# Side-chain choices in a minibinder for a hemerythrin-like protein

The target is a hemerythrin-like domain-containing protein from an unclassified Chloroflexota bacterium, and the binder has 72 residues. All structures and binding effects described here are computed, not measured.

Target sequence: MTQTLPQVGHEHHERLLQHVNQLPEVADRLLTEPAAELRADVDGIAEFLTGTLVPHVDSAERTLYPELERMYQNRHSMSPMRREHVEVRRLVAEFAKLTAEIDAGHTSLGRTLALRRVLFQLYALLKIHLAEEEVYLRIVDHGVATDVADVLAAALDHPGFRTA

Starting binder: MSDDETLTPEELAALLRELAEALFDTLKKFLGVSESKREKVVEALMKALAERAKGGKGVNDLMDEIIRQYKN

This is the structural model for those sequences.
């Protein structure tokens, strides 16, 4: 065991974010470039979503979120994050469906526009999600040395930790 | 494009707005951005998306700024 859970989580988030920040480029090119020119990029996104992102989502639900719920003494404290995971899974499934239809040799402007929209929806949601999760990782890391209850009370039941 | 159709400037602008609206809907639903901000944020997103097509900074910096403002 060479690193703490927050340290491993932070490094993993940086890798995820690198992939997420590239989604708009592929999405923009779907309208201007032939599908053959983008196949490797789309396949790379598919591999990222199924081989990296979904396992991260599964792992957070099994490990990080239960730990935070114990720390908060509130089993609902991670409900907003779990709800975001539901939408992530839906968008990943939609991406897989659209790419499978395109791979079957039938592309259309409608399918291309839908795929582009899904990529941007994934992009926006994942940037929000990873930024929120990074705050939670820092709370776990910092909470070993600080009063976690005060920080978590400010964070409970609010997306993005706003105090409005 | 995939259907051998060329999109008019008006059609491209409409598609760009549709995308910016979808991004705002995501920001509203999951980050809590106020509906009163829709017009301003959609306009900024449309500008960033258009500048990306021309090799500009693109949407990443704008999204980072929006998220930073709402995280506290």

The binder lays three helices against a helical face of the target. Its first helix runs L15, L19, L23, T26 and F30 along the target's surface from L113 through F120 to L125 and I128. The second places L49 on target F120 and forms a salt bridge from R52 to target D28. From the third, N60, M63, D64 and I67 meet target Y123, A124, K127 and I128.

Each round is compared with the parent sequence, the best design up to that point.

## Round 1: L23I/Y70L

The calculation strongly disfavors L23I/Y70L, so neither replacement is kept. In the parent, L23 rests on target F120, while Y70 has no consistent target contact. The variant cannot be placed reliably on the target, and with both changes made together, neither can be singled out as the cause.

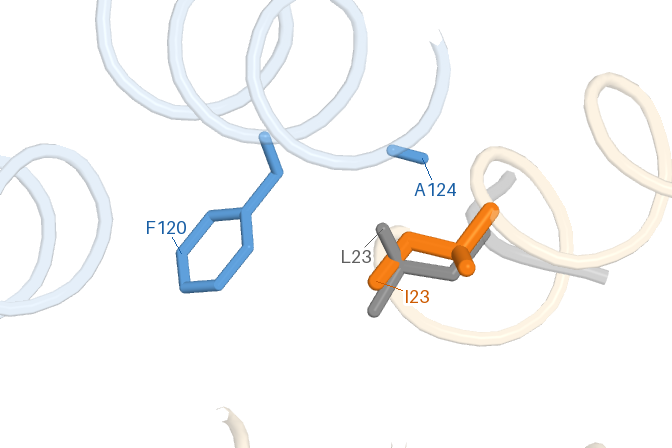
L23I near target F120 and A124, with the old side chain gray, the new one orange and target residues blue. The close-ups each come from a single predicted structure, whose polar contacts are dashed; the text follows the consensus of the predictions, so the two can differ.

## Round 2: F30R

F30R is predicted to be very harmful and is dropped. The binder's F30 lies against target L125 and I128, flanked by E84 and E87. Those glutamates might seem to invite an arginine, but no dependable binding arrangement emerges. Losing the ring's cover over the nonpolar residues probably matters more.

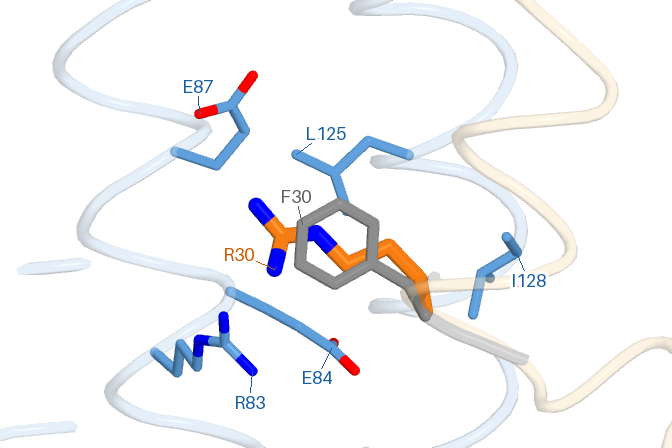
F30R laid onto the parent's pose, with target R83, E84, E87, L125 and I128.

## Round 3: M63K

M63K is expected to hurt badly and is discarded. The methionine, in the third helix, packs against target Y123, A124 and K127. The variant's placement is uncertain, but lysine would plausibly bring a positive charge into a largely nonpolar spot beside the target's own lysine.

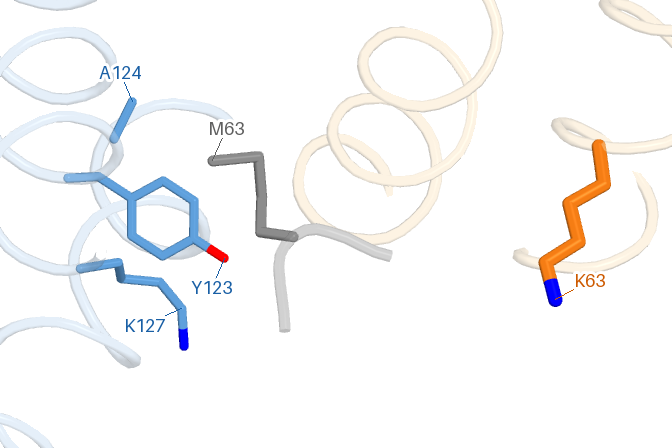
M63K laid onto the parent's pose, with target Y123, A124 and K127.

## Round 4: L7I

L7I is disfavored by the calculation, and leucine stays. This loop residue only grazes target L109, yet the isoleucine variant has no reliable pose. So marginal a contact does not explain the result.

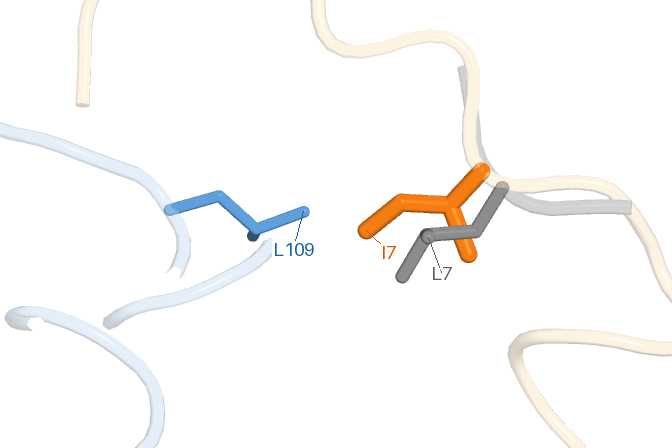
L7I beside target L109.

## Round 5: K71E

K71E is predicted to be harmless but brings no gain, so the parent stands. Near the binder's end, K71 packs on target A131. Glutamate only brushes target A131, E132 and H158, while binder E5 picks up target L109. Tolerance of a charge reversal suggests that this edge position contributes little.

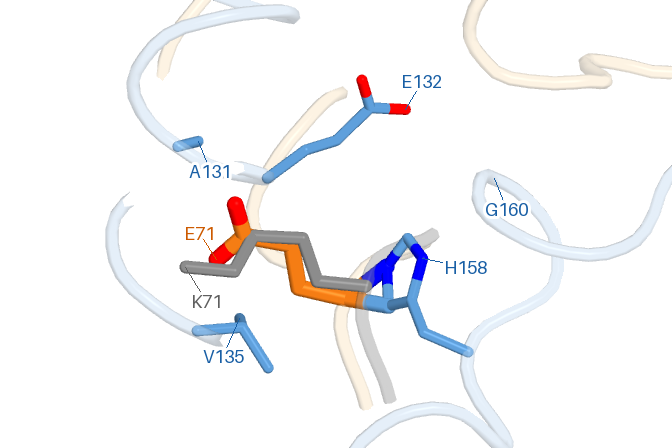
K71E with target A131, E132, V135, H158 and G160.

## Round 6: D3L/L23W

The calculation heavily disfavors D3L/L23W, and the pair is set aside. D3 is a loop residue without a lasting target contact, whereas L23 meets target F120. Tryptophan may be too bulky there, but the variant has no trustworthy pose and D3L could also contribute.

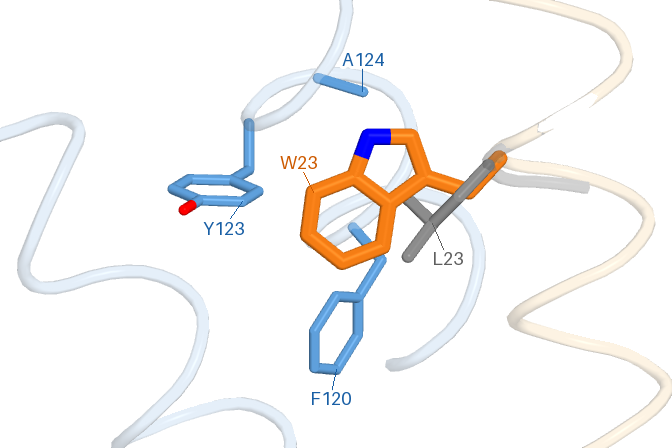
L23W laid onto the parent's pose, with target F120, Y123 and A124.

## Round 7: L15E

With L15E the modelled interaction gets much stronger, and this becomes the parent sequence. The first-helix leucine packs on target L113. Glutamate keeps that contact and adds a salt bridge to target R116, although binder N60 loses its packing on target N21 and a backbone hydrogen bond to Y123. Glutamate likely suits the site because its methylene groups can lie on a leucine while its carboxylate reaches an arginine.

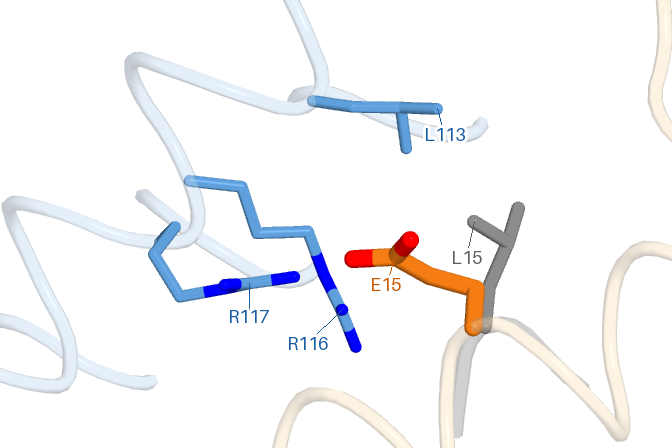
L15E with target L113, R116 and R117.

## Round 8: F30M

F30M makes the modelled interaction much weaker and is not retained. In this parent, F30 contacts target E84, E87 and L125. Methionine keeps E84 and L125, loses E87, and reaches target I128 and H129. It has no shortage of neighbors, so the loss may reflect a flexible chain replacing a flat, rigid ring.

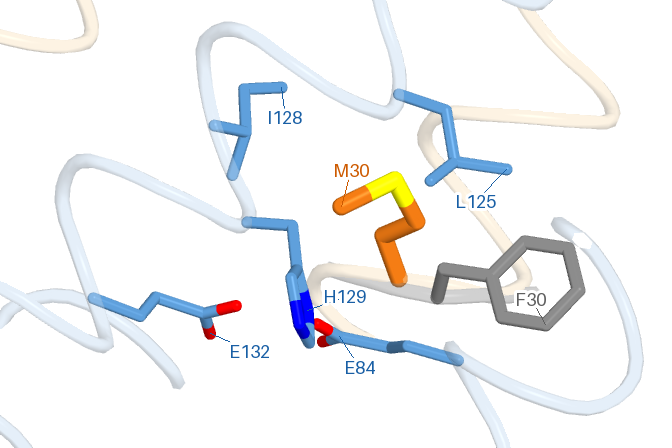
F30M with the parent binder laid onto the new pose, near target E84, L125, I128, H129 and E132.

## Round 9: F30V

F30V is expected to hurt, so phenylalanine remains. Valine touches target E84, L125 and I128 but not E87, which binder K29 now meets. Binder A22 and T26 gain contacts with target Q121, while T26 leaves A124. These adjustments apparently do not make up for the ring, though the contacts do not reveal why valine costs less than methionine.

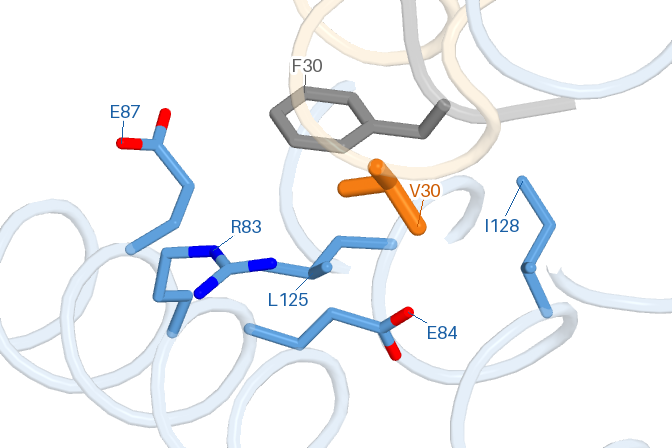
F30V with target R83, E84, E87, L125 and I128.

## Round 10: I67L

The modelled interaction gets weaker with I67L, and the parent is unchanged. Both isomers pack from the third helix onto target K127 and I128, and binder V59 even gains a contact with target F120. The contacts leave the loss unexplained; isoleucine's branching may simply fit better.

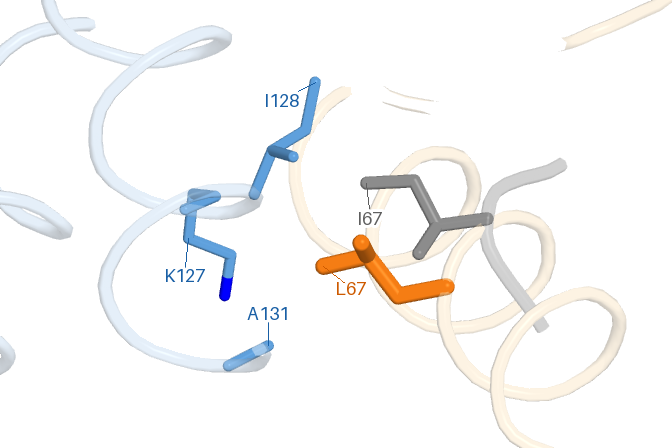
I67L with target K127, I128 and A131.

## Round 11: T26I

T26I is favored by the calculation and joins L15E in the parent sequence. Threonine packs from the first helix on target A124 and L125, and isoleucine keeps both while extending to Q121. Both side chains branch at the beta carbon, so the gain plausibly comes from exchanging a hydroxyl for more hydrocarbon over a mostly nonpolar patch.

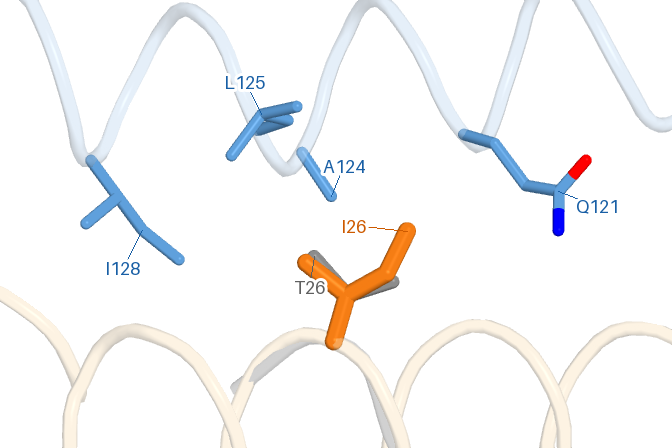
T26I with target Q121, A124, L125 and I128.

## Round 12: F30R

On the updated parent, F30R is strongly disfavored by the calculation and is rejected. This time the binder takes a shifted pose. Arginine forms salt bridges with target E84 and E132 and touches I128, but gives up the ring's contacts with E87 and L125. Binder N60 gains a hydrogen bond to the backbone of target N21. The new polar contacts appear to be a poor trade for aromatic packing.

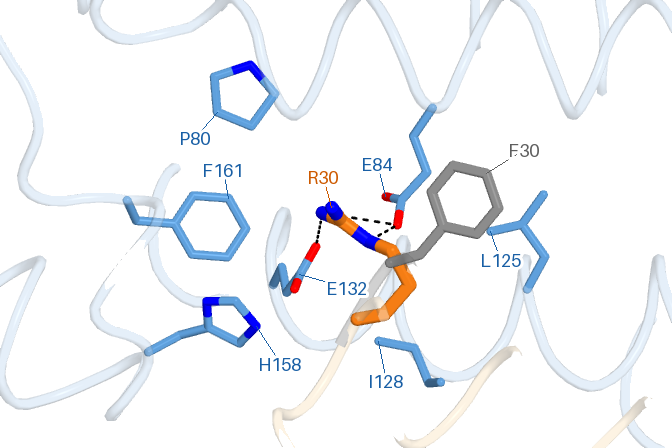
F30R with target P80, E84, L125, I128, E132, H158 and F161.

## Round 13: I67E

I67E is predicted to be highly harmful, and isoleucine stays. Packing on target K127 and I128 disappears, and glutamate finds no stable partner. The binder shifts, bringing its L23 to target Q121 and its R52 to target F120. Together with I67L, this suggests that the site needs a nonpolar side chain of a particular shape, despite the nearby lysine.

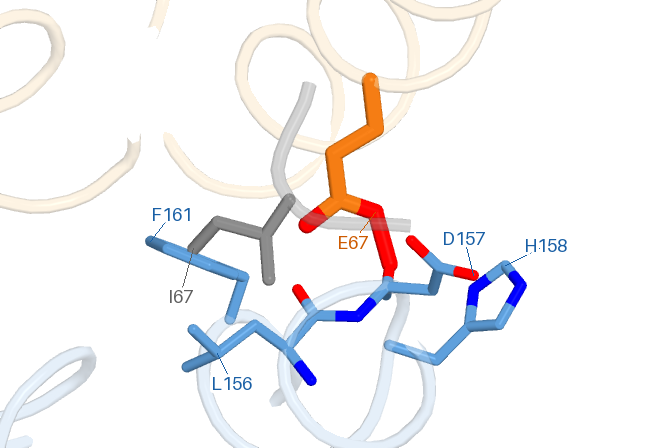
I67E with the parent binder laid onto the new pose, near target L156, D157, H158 and F161.

## Round 14: R17E

R17E leaves the modelled interaction essentially unchanged and is not adopted. Neither side chain at this first-helix position makes a steady target contact, which probably explains the indifference to charge.

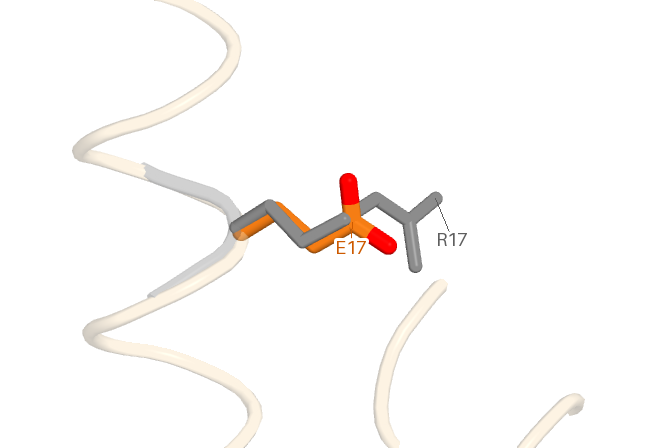
R17E, with no target residue close enough to be drawn.

## Round 15: L7P/E15L

L7P/E15L is expected to hurt greatly, so the parent holds. Proline abandons the packing of loop residue L7 on target L109 and L113. Leucine at 15 still touches target L113 but cannot form the glutamate's salt bridge, which in this parent goes to target R117. The loss agrees with round 7, although the proline may share responsibility.

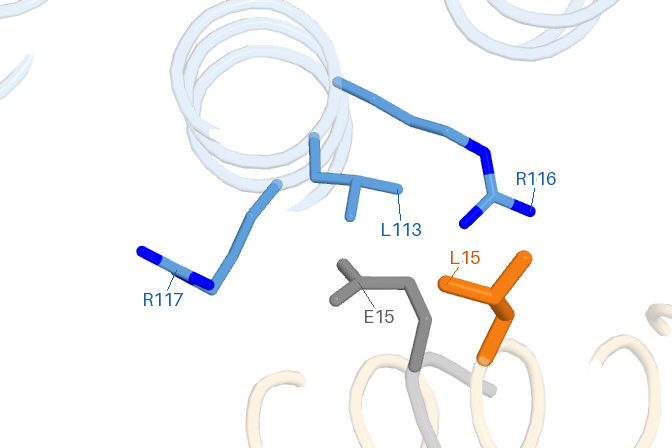
E15L with target L113, R116 and R117.

## Round 16: E5D

E5D is predicted to be neutral and is not carried forward. Either acid in this loop only skims target L109, so shortening the side chain presumably disturbs little.

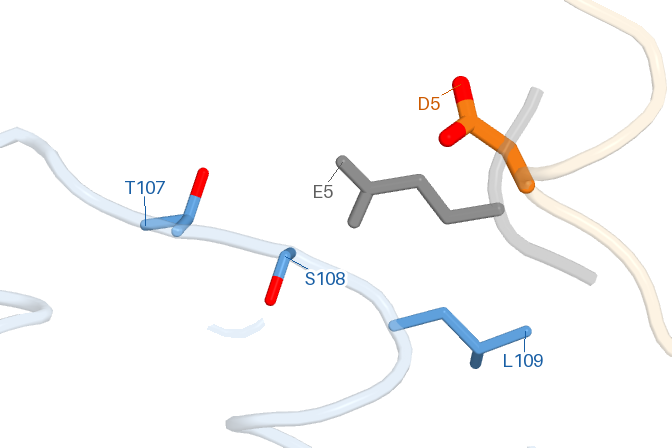
E5D with target T107, S108 and L109.

## Round 17: L23I/R52Q

L23I/R52Q is predicted to be helpful, and both replacements enter the parent sequence. Isoleucine preserves the leucine's packing on target F120. In the second helix, glutamine stays on target P24 and exchanges the arginine's salt bridge to D28 for a hydrogen bond. Binder N60 also packs on target N21 again. Neither replacement can take the credit alone, but L23I, part of the disfavored pair in round 1, is evidently acceptable in this setting.

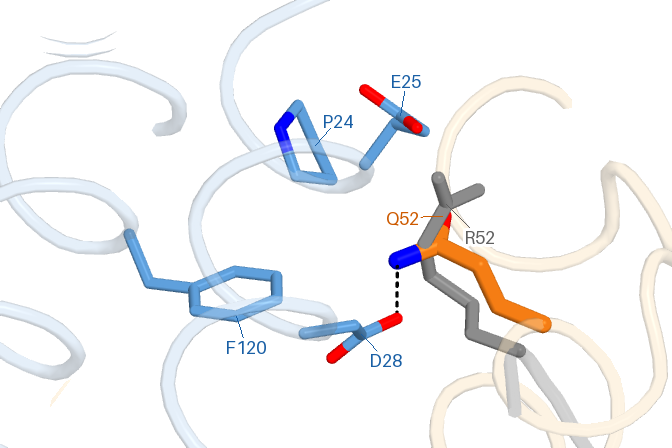
R52Q with target P24, E25, D28 and F120.

## What the target asks of a binder

The best design overall carries L15E/L23I/T26I/R52Q. Its interface is modelled with confidence, and its predicted binding is much stronger than that of the starting design.

Final binder: MSDDETLTPEELAAELRELAEAIFDILKKFLGVSESKREKVVEALMKALAEQAKGGKGVNDLMDEIIRQYKN

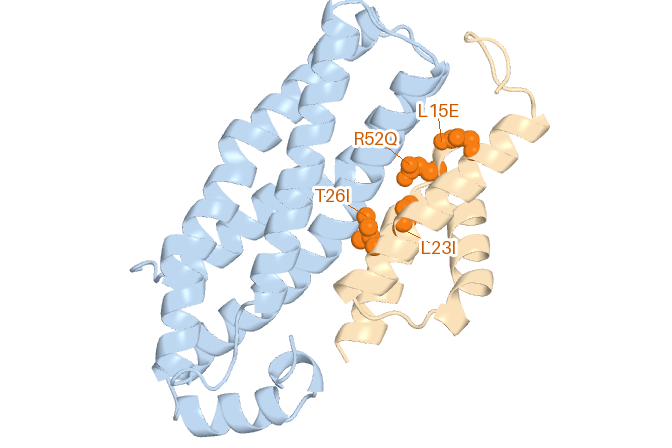
The final complex, with the target pale blue, the binder pale orange and side chains that differ from the start as orange spheres.

The predictions favor a nonpolar center along the target's F120, Y123, A124, L125 and I128. Binder L19, I23 and L49 gather on target F120, while L31 covers target I128. Among the side chains tried, the binder does best with isoleucine at 26, phenylalanine at 30, methionine at 63 and isoleucine at 67.

Around that center, the predictions favor polar partners, especially glutamate at binder position 15 near target R116 and R117. In the final model E15 rests on target L113, and binder E18 supplies the salt bridge to R117. Binder Q52 hydrogen-bonds to target D28, N60 to target N21 and Y123, and D64 pairs with target K127, though none of E18, Q52, N60 and D64 is tested on its own.

The calculations argue against charges at binder positions 30, 63 and 67, even with an opposite charge nearby. They also disfavor methionine or valine at 30, leucine at 67 and isoleucine at 7, so similar chemistry does not guarantee a similar fit. The changes tried at peripheral positions 5, 17 and 71 make little predicted difference.